User: The target is HK97 gp10 family phage protein, from Bacillaceae, and the sequence shown may be one domain of it.
Target sequence: MSRVRINFHNTINEITAAVKATSEDVMEKAMTDLVRVSSETTPFEEGDLEDSWGKEVNVSGDEIIGTVDYRVFNQGFNYAIWTHEMNYNLGELSQAKAGGDGLSGAHYPVGNKYLTRPHEGEAPTYRKMFEKEIKNKLKNM
The starting binder is a 64-residue minibinder.
Starting design: MKKEKIIEFKLKKLIKKMFTLVFEKDDDRLIAKLIFGSKDGNEDRKIAEEFLKELIKEIKKELK

Predicted structure:
């Protein structure tokens, strides 16, 4: 039988690159889902808040960072922060909105904390997406 | 024990340590972050090293 030669240095670099690429792809999918769920969870008046999101995936050193943000202003006043942090009664259009249904199976009623509720609630499911996709990638190498 | 199950268990432990939630407010925005990785390490390399350890064990079994 021929001797199996294993170049561990080259092999580990290839596997490391595959894990990184897979992780970036999973982060993009997770942030896309967080936008969907959180935007479904925002109170509705004219749709400006619901559509005010930003999404970004960046690599900074050894970290992959997914970011979802909300930003909407009226004459210098940040309505995204106010509608997130304060308590208020929902208007008729907000009451008609179904709310967010997460990949976890959780439901997020329309209202305040529309970003932090799904952010915290969906995080374990997003973590499992990393576990699944990295495992699947490694199995197929 | 199957290679898949050992790798899955070790990967689950590593990924749990690598996963961080951050929520911030600045003057302009509400910001929710997920961070995969760590400040101090090559977490992708650590995952690759665990996978290679399990692969080497499997190769040893097949050579017997």
Structures and verdicts alike are computed: each call on binding is read from a predicted complex, not measured. The first design combines F23V, on the binder's first strand, D26I, near that strand's end, and D44N, on its second helix. Should this combination be avoided?

Expert: Yes, predicted binding drops, so the starting design stays the running best. The binder's F23 packs against H84 and T116 of the target, while V23 only grazes T116 and H119. D26 lightly touches the target's I81, and I26 finds no steady partner. N44 keeps D44's contacts with V19 and K20. Losing the broad aromatic ring at 23 may be the main cost, but the mutations aren't tested apart.

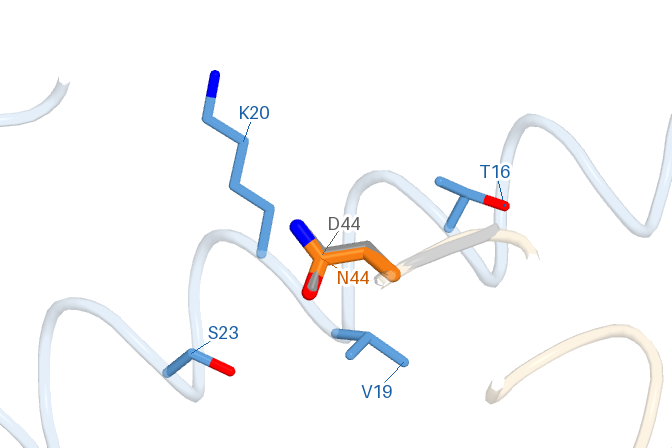
With the old side chain in gray, the new one in orange and the target in blue, this close-up shows D44N near target residues T16, V19, K20 and S23. Each close-up shows one of several predicted models, with close polar atoms joined by dashes; a bond that most other predictions lack is treated as absent in the text.

User: A32Y puts a large aromatic side chain on the binder's second strand. Assuming this variant were built, would it beat the running best?

Expert: Probably not; it is predicted to fall far short. A32 pairs backbone to backbone with the target's V68 and packs on L115 and H119. Y32 keeps all of that and adds packing and a hydrogen bond to T116. Meanwhile the binder's L11 loses L138, F23 loses T116 and L30 loses A80. The likely problem is size: tyrosine seems too bulky here, and its extra hydrogen bond doesn't make up for it.

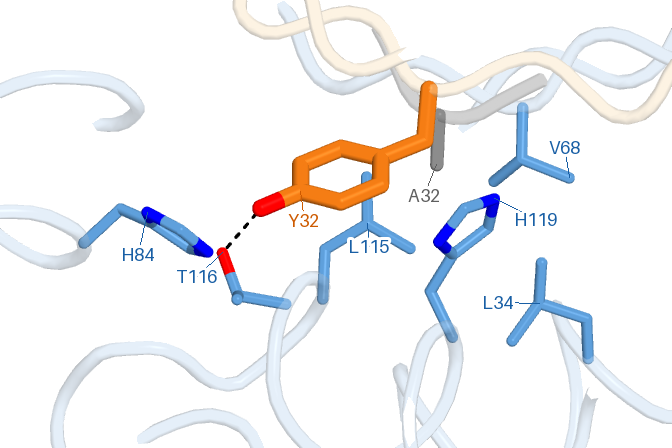
Close-up of A32Y with target residues L34, V68, H84, L115, T116 and H119.

User: The next design makes three mutations: K16E on the first helix, I35V on the second strand and E49D on the second helix. Could they give the binder a tighter hold on the target?

Expert: No, the hold is expected to stay similar, and the starting design is kept. K16 only grazes the target's R127, whereas E16 packs against it. V35 still covers E63 and I65. D49, one carbon shorter than E49, is left with just a light touch on I12. Small gains and losses may be cancelling out, though the trio can't show what each mutation does alone.

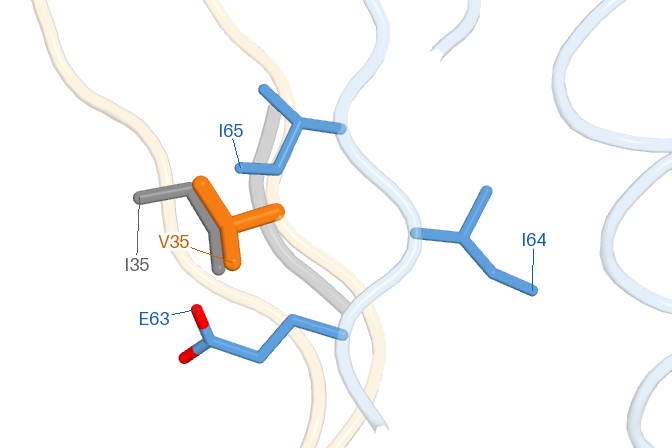
Close-up of I35V with target residues E63, I64 and I65.

User: What about E4K, K12D and I15Y, all on the binder's first helix? Could they boost its affinity for the target?

Expert: No, they are predicted to weaken binding, so the running best is unchanged. E4 forms a salt bridge with the target's K139, and K4 instead sets one positive charge near another. K12 packs on E131; D12 has like charge close to E131, though it gains a salt bridge with K135. Y15 keeps E131 and I134 but loses F130. The clearest suspect is charge, since E4K and K12D both place like beside like, but I15Y could contribute too.

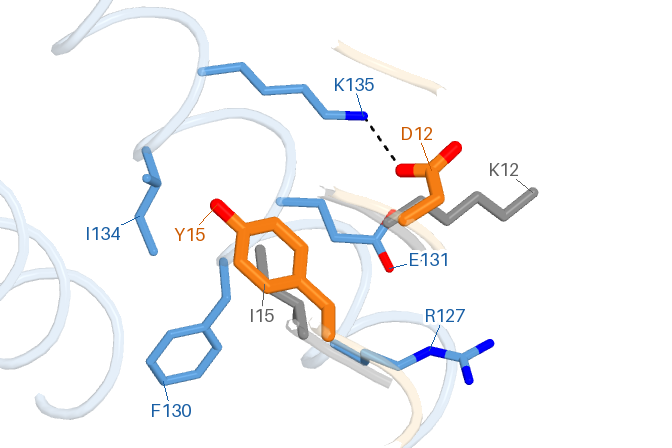
Close-up of K12D and I15Y with target residues R127, F130, E131, I134 and K135.

User: L55V trims a side chain on the second helix. Should it be avoided?

Expert: Not necessarily; it is predicted to be neutral, so the running best doesn't change. Neither L55 nor V55 has a steady contact with the target. That fits the flat result: a modest change between two greasy side chains, away from the interface, has little to disturb.

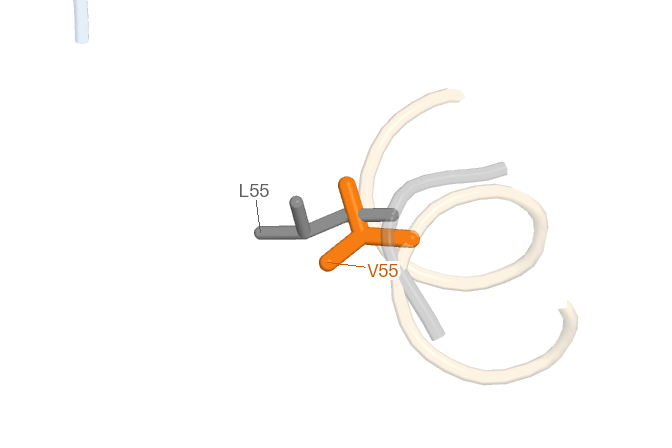
Close-up of L55V, where no target residue is close enough to be drawn.

User: Now K16R on the first helix, D28F in the loop between the strands, and L30K on the second strand. Would a binder with all three beat the running best?

Expert: Most likely not; it is expected to fall far short. The model gives no trustworthy placement for this variant, so its new contacts can't be read. What is at stake is clearer. D28 packs on the target's F73 and has a backbone hydrogen bond to N78. L30 pairs with the backbone of Y70 and packs on A80, I81, H84 and Y114. Putting a charged lysine where leucine sits among these residues is a plausible cause, but D28F may matter as much.

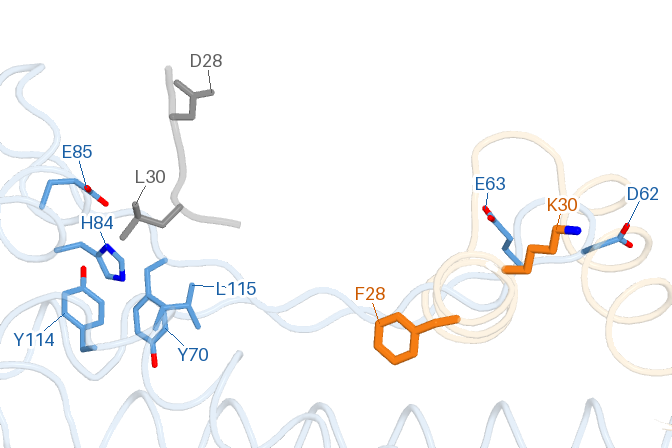
Close-up of D28F and L30K, laid onto the earlier design's pose, with target residues D62, E63, Y70, H84, E85, Y114 and L115.

User: E8D shortens an acidic side chain on the first helix. Could it tighten the hold on the target?

Expert: No, the predicted hold stays about the same, and E8 remains in the running best. Both E8 and D8 pack on the target's K135 and form a salt bridge with it. The negative charge is what the two share, and keeping it probably explains the level result.

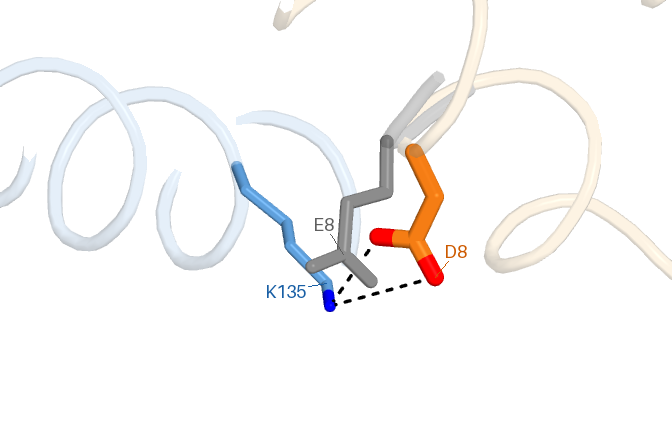
Close-up of E8D with target residue K135.

User: D44I replaces an acidic residue on the second helix with a greasy one. Could it strengthen binding?

Expert: Yes, it is predicted to boost binding, and D44I is carried forward into a new running best. D44 packs on the target's V19 and K20. I44 keeps both and adds T16 and D62. An uncharged, greasy side chain probably suits this spot better, because it can cover V19 without bringing a negative charge near D62.

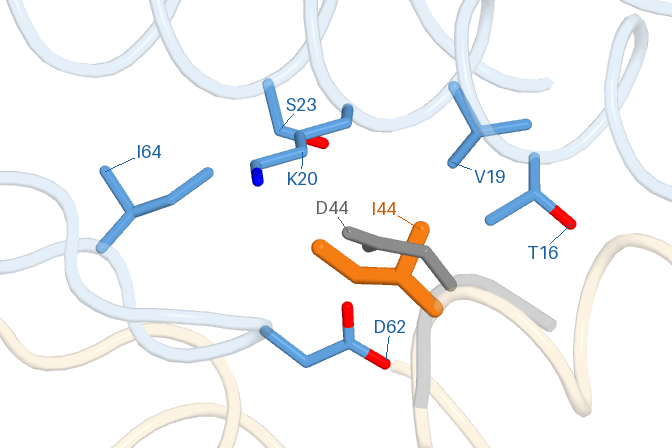
Close-up of D44I with target residues T16, V19, K20, S23, D62 and I64.

User: With I44 in place, the next pair is D28V, in the loop, and F36L, on the second strand. Should they be avoided?

Expert: Yes, predicted binding drops sharply, and the whole pose shifts. D28 packs on the target's F73, bonds through its backbone to N78 and, in this running best, forms a salt bridge with R71. V28 sits instead against Y70, A80, I81 and H84. F36 reaches S23, I64, F130 and I134, while L36 lands by K20 and D62. Losing the aromatic ring from that greasy pocket may be what loosens the original pose, but the pair leaves D28V's share open.

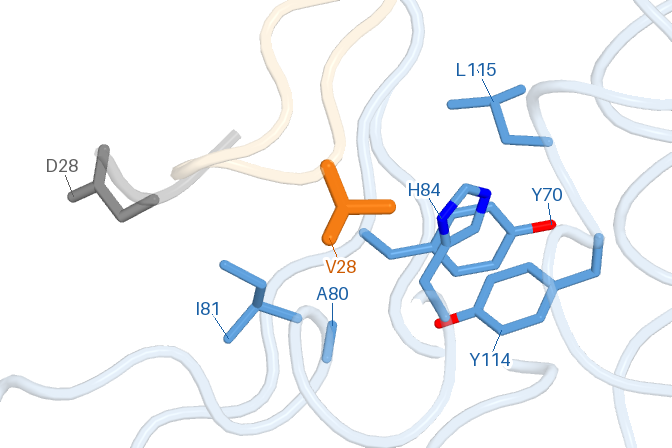
Close-up of D28V, with the old binder laid onto the new pose, and target residues Y70, A80, I81, H84, Y114 and L115.

User: A32F comes together with I44K. Assuming that variant were built, would it outdo the running best?

Expert: Probably not; the prediction puts it far behind. F32 keeps the backbone pairing with the target's V68 and adds packing on H84 and T116. K44 gains a salt bridge and hydrogen bonds with D62 but loses T16. So the new contacts look good on paper, yet the predicted result is poor. Crowding by the large ring at 32 is a reasonable guess, as it also fits A32Y, though I44K may add to the loss.

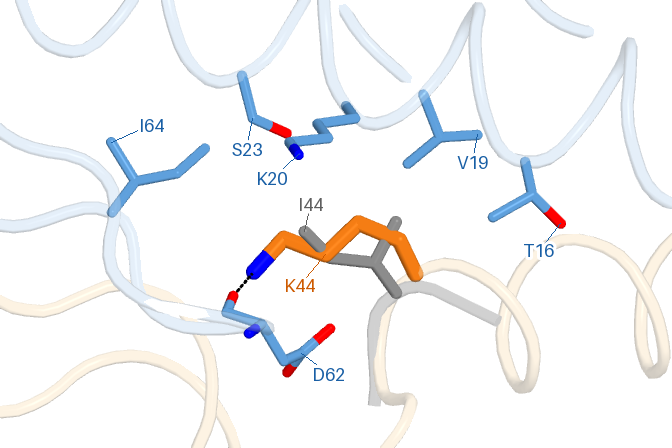
Close-up of I44K with target residues T16, V19, K20, S23, D62 and I64.

User: K3F, near the start of the first helix, is paired with E43S, in the loop before the second helix. Could they give a tighter hold?

Expert: Yes, a tighter hold is predicted, and both mutations are carried forward. The contacts explain little of it. Neither K3 nor F3 steadily touches the target. E43 grazes the target's D62, and S43 has no steady contact. Taking a negative charge away from D62 may help, but the pair doesn't show which mutation matters.

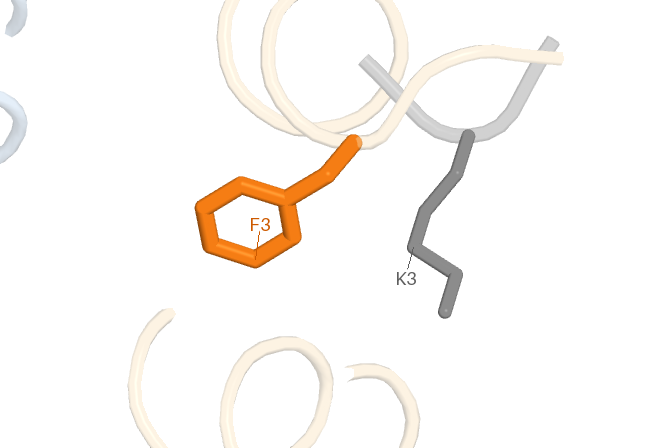
Close-up of K3F, where no target residue is close enough to be drawn.

User: Next come E4W and L11W on the first helix, with A48Q on the second. Could this trio improve affinity?

Expert: No, it is predicted to weaken binding by a wide margin, so the running best stands. W4 packs on the target's K139, which E4 only grazes in this running best. W11 keeps K135 and L138 but loses I134. Q48 holds on to I15 and T16 and adds a hydrogen bond to T16. Elsewhere, I44 loses T16, R45 loses its hydrogen bond to N13 and I47 loses V19. The bulky tryptophans may be disturbing the fit of the helices, but no single mutation can be blamed.

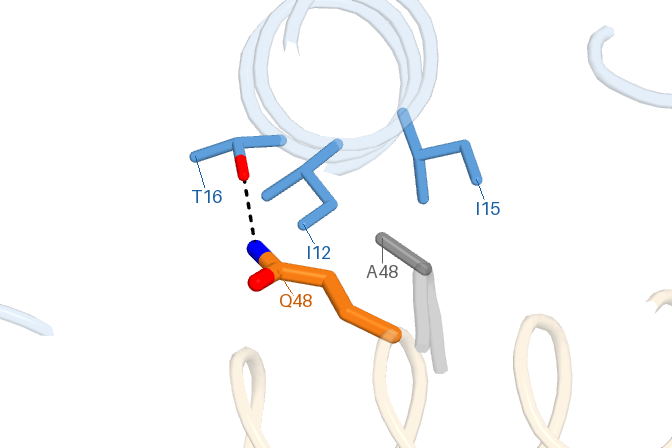
Close-up of A48Q with target residues I12, I15 and T16.

User: Three greasy-for-greasy swaps follow: I15V on the first helix, L21I on the first strand and L34I on the second. Should they be avoided?

Expert: No, together they are predicted to improve binding, and all three join the running best. I21 keeps L21's contacts with the target's H119, E120 and A123. I34 keeps M27, M31 and Y126, along with the backbone pairing to G66. V15 keeps only E131, giving up F130 and I134. The contacts don't account for the gain. It may come from a better fit of these branched side chains, but that is a guess.

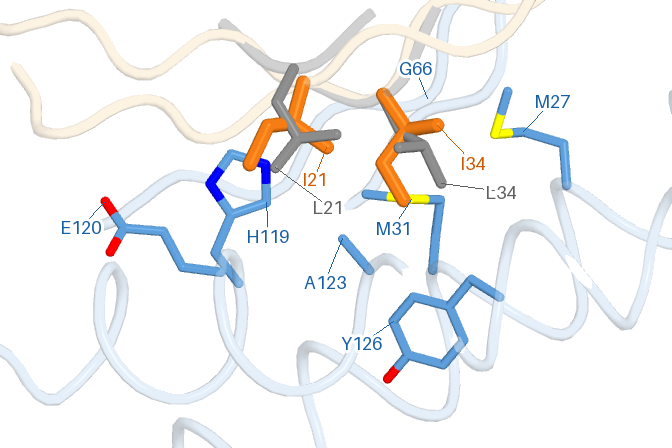
Close-up of L21I and L34I with target residues M27, M31, G66, H119, E120, A123 and Y126.

User: I7V on the first helix, D28E in the loop and A48R on the second helix make up the next design. Would it beat the running best?

Expert: Probably not; it is expected to fall short. V7 loses I7's light touch on the target's L138. E28 keeps F73 and the backbone hydrogen bond to N78, and forms a salt bridge with R71. R48 packs on I12 and I15 and hydrogen-bonds to T16, but the nearby R45 loses I12 and its bond to N13. A long, charged arginine may be crowding R45, though the three mutations aren't separated.

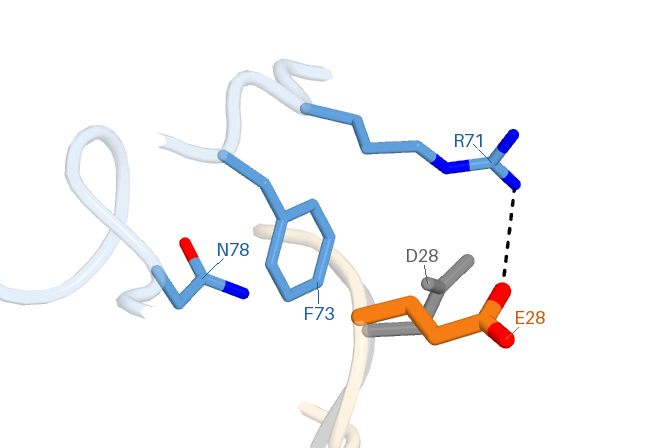
Close-up of D28E with target residues R71, F73 and N78.

User: F36N on the second strand arrives with I59E on the second helix. Could they tighten the hold?

Expert: No, a far looser hold is predicted. F36 packs on the target's S23, F130 and I134. N36 keeps the backbone pairing with I64 but packs only on F130. I59 has no steady contact, and E59 merely grazes R3. The likeliest reason is that small, polar asparagine can't fill a greasy pocket the way phenylalanine does, although I59E isn't ruled out.

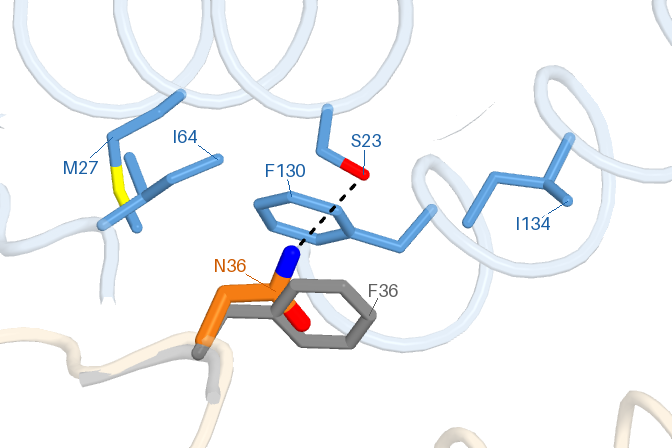
Close-up of F36N with target residues S23, M27, I64, F130 and I134.

User: F51R and L52I sit side by side on the second helix. Could they raise affinity?

Expert: No, they are predicted to lower it. F51 packs on the target's I15 and L138. R51 keeps L138 and hydrogen-bonds to its backbone, but loses I15. I52 still packs on I12 and I15, just as L52 does. Swapping a greasy ring for a charged chain is the more probable cause, since position 52 keeps its contacts.

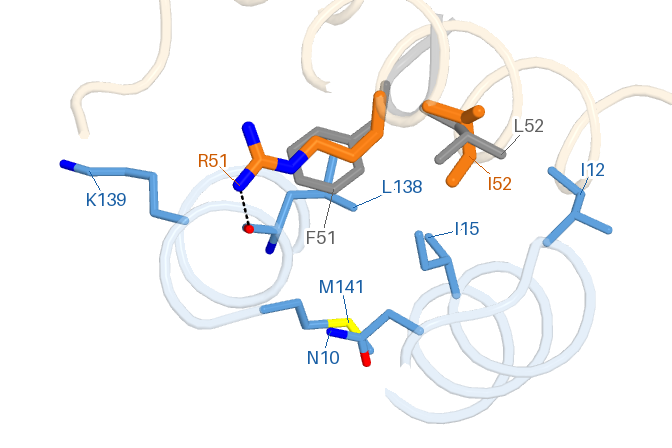
Close-up of F51R and L52I with target residues N10, I12, I15, L138, K139 and M141.

User: E62L lies near the binder's tail end, on the second helix. Should it be avoided?

Expert: Not necessarily; the prediction is neutral and E62 stays. Neither side chain has a steady contact with the target, so even a switch from charged to greasy probably has little to act on.

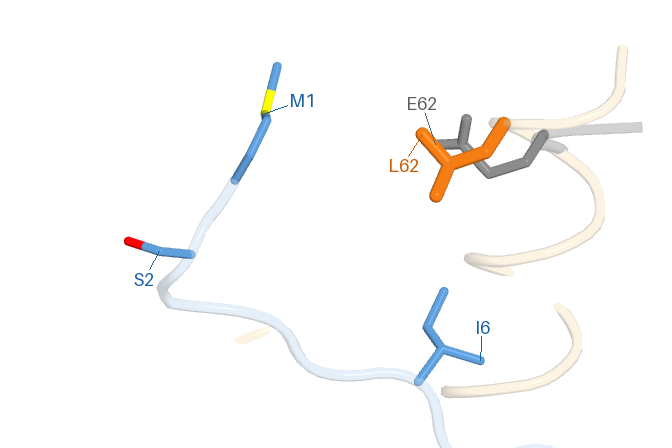
Close-up of E62L with target residues M1, S2 and I6.

User: V15Y on the first helix, V22I on the first strand and R45K on the second helix come as a set. Would that variant beat the running best?

Expert: Probably not; it is predicted to fall short. Y15 packs on the target's E131 and regains I134. I22 only grazes H119, as V22 does. K45 keeps I12 but loses R45's hydrogen bond to N13. On the first helix, E8 loses K135, and L11 loses both I134 and K135. Tyrosine's bulk may be pushing that helix away, but the loss at 45 could also count.

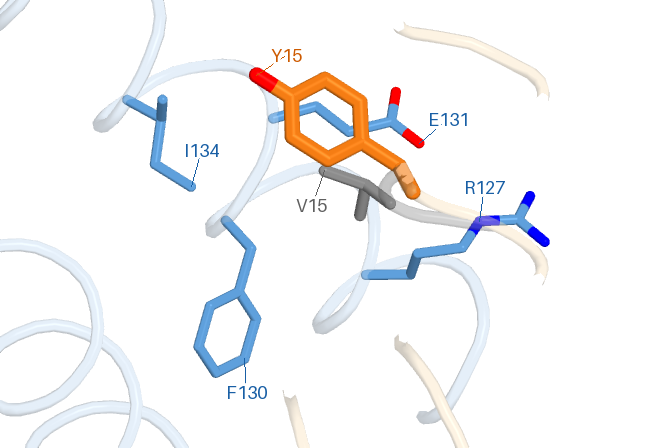
Close-up of V15Y with target residues R127, F130, E131 and I134.

User: V22T, on the first strand, swaps a greasy side chain for a polar one of similar size. Could it give a tighter hold?

Expert: No, the hold is expected to stay similar, so V22 is kept. Both V22 and T22 only brush the target's H119. With so light a contact and so little change in size, a level result makes sense.

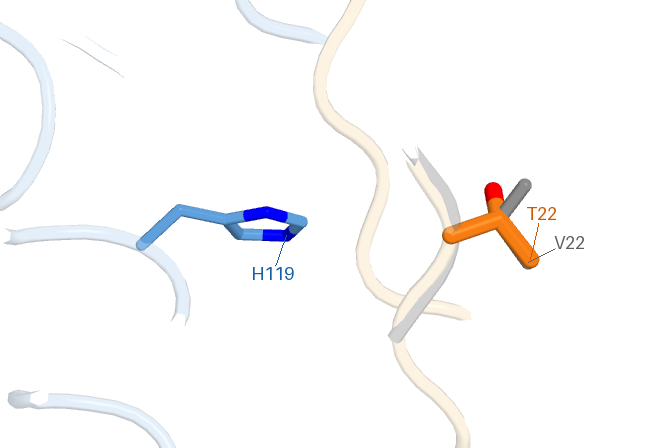
Close-up of V22T with target residue H119.

User: Which design is the overall best, then, and what does this target want from a binder?

Expert: The best carries K3F, E43S, D44I, I15V, L21I and L34I, and is predicted to bind far better than the start.
Final design: MKFEKIIEFKLKKLVKKMFTIVFEKDDDRLIAKIIFGSKDGNSIRKIAEEFLKELIKEIKKELK

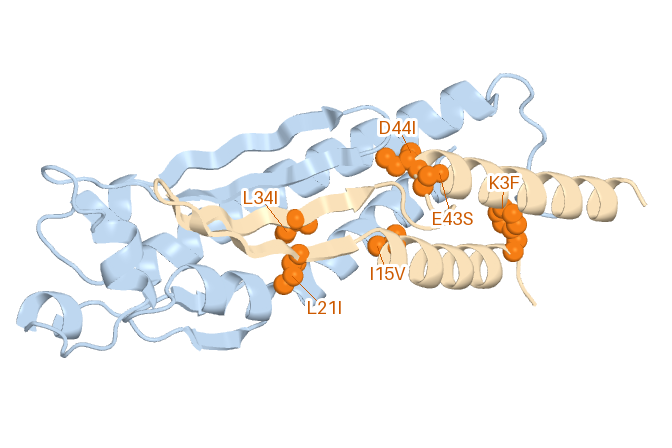
The whole final complex, with the target in pale blue, the binder in pale orange and the side chains that differ from the start as orange spheres.

The predictions favor a greasy core on the binder's second strand, held by backbone pairing with the target's strand from I64 to Y70. F36 should stay a large aromatic: leucine and asparagine both came with large predicted losses, though each had a partner mutation. A32 should stay small, since tyrosine alone does badly and phenylalanine does too in a pair. L30 is best left greasy, and isoleucine is accepted at 34.

On the second helix, position 44 wants a greasy, uncharged side chain beside V19 and D62 of the target; D44I is the clearest single gain. F51 and L52 suit the greasy patch around the target's I12, I15 and L138, and R45 is worth keeping for N13.

On the first helix, an acid at 8 answers the target's K135, and aspartate serves as well as glutamate. Position 15 seems to prefer a modest greasy side chain, as tyrosine appears only in losing sets. On the first strand, F23 is worth keeping and isoleucine is accepted at 21. In the loop, D28 is the safe choice, because every replacement belongs to a losing set.

What to avoid is bulk at 32, polar or charged groups in the greasy pockets, and probably like charges facing each other, such as acids near the target's D62 or E131 and lysine near K139. Positions 22, 55 and 62 tolerate the single changes tried, so they offer freedom but little predicted gain.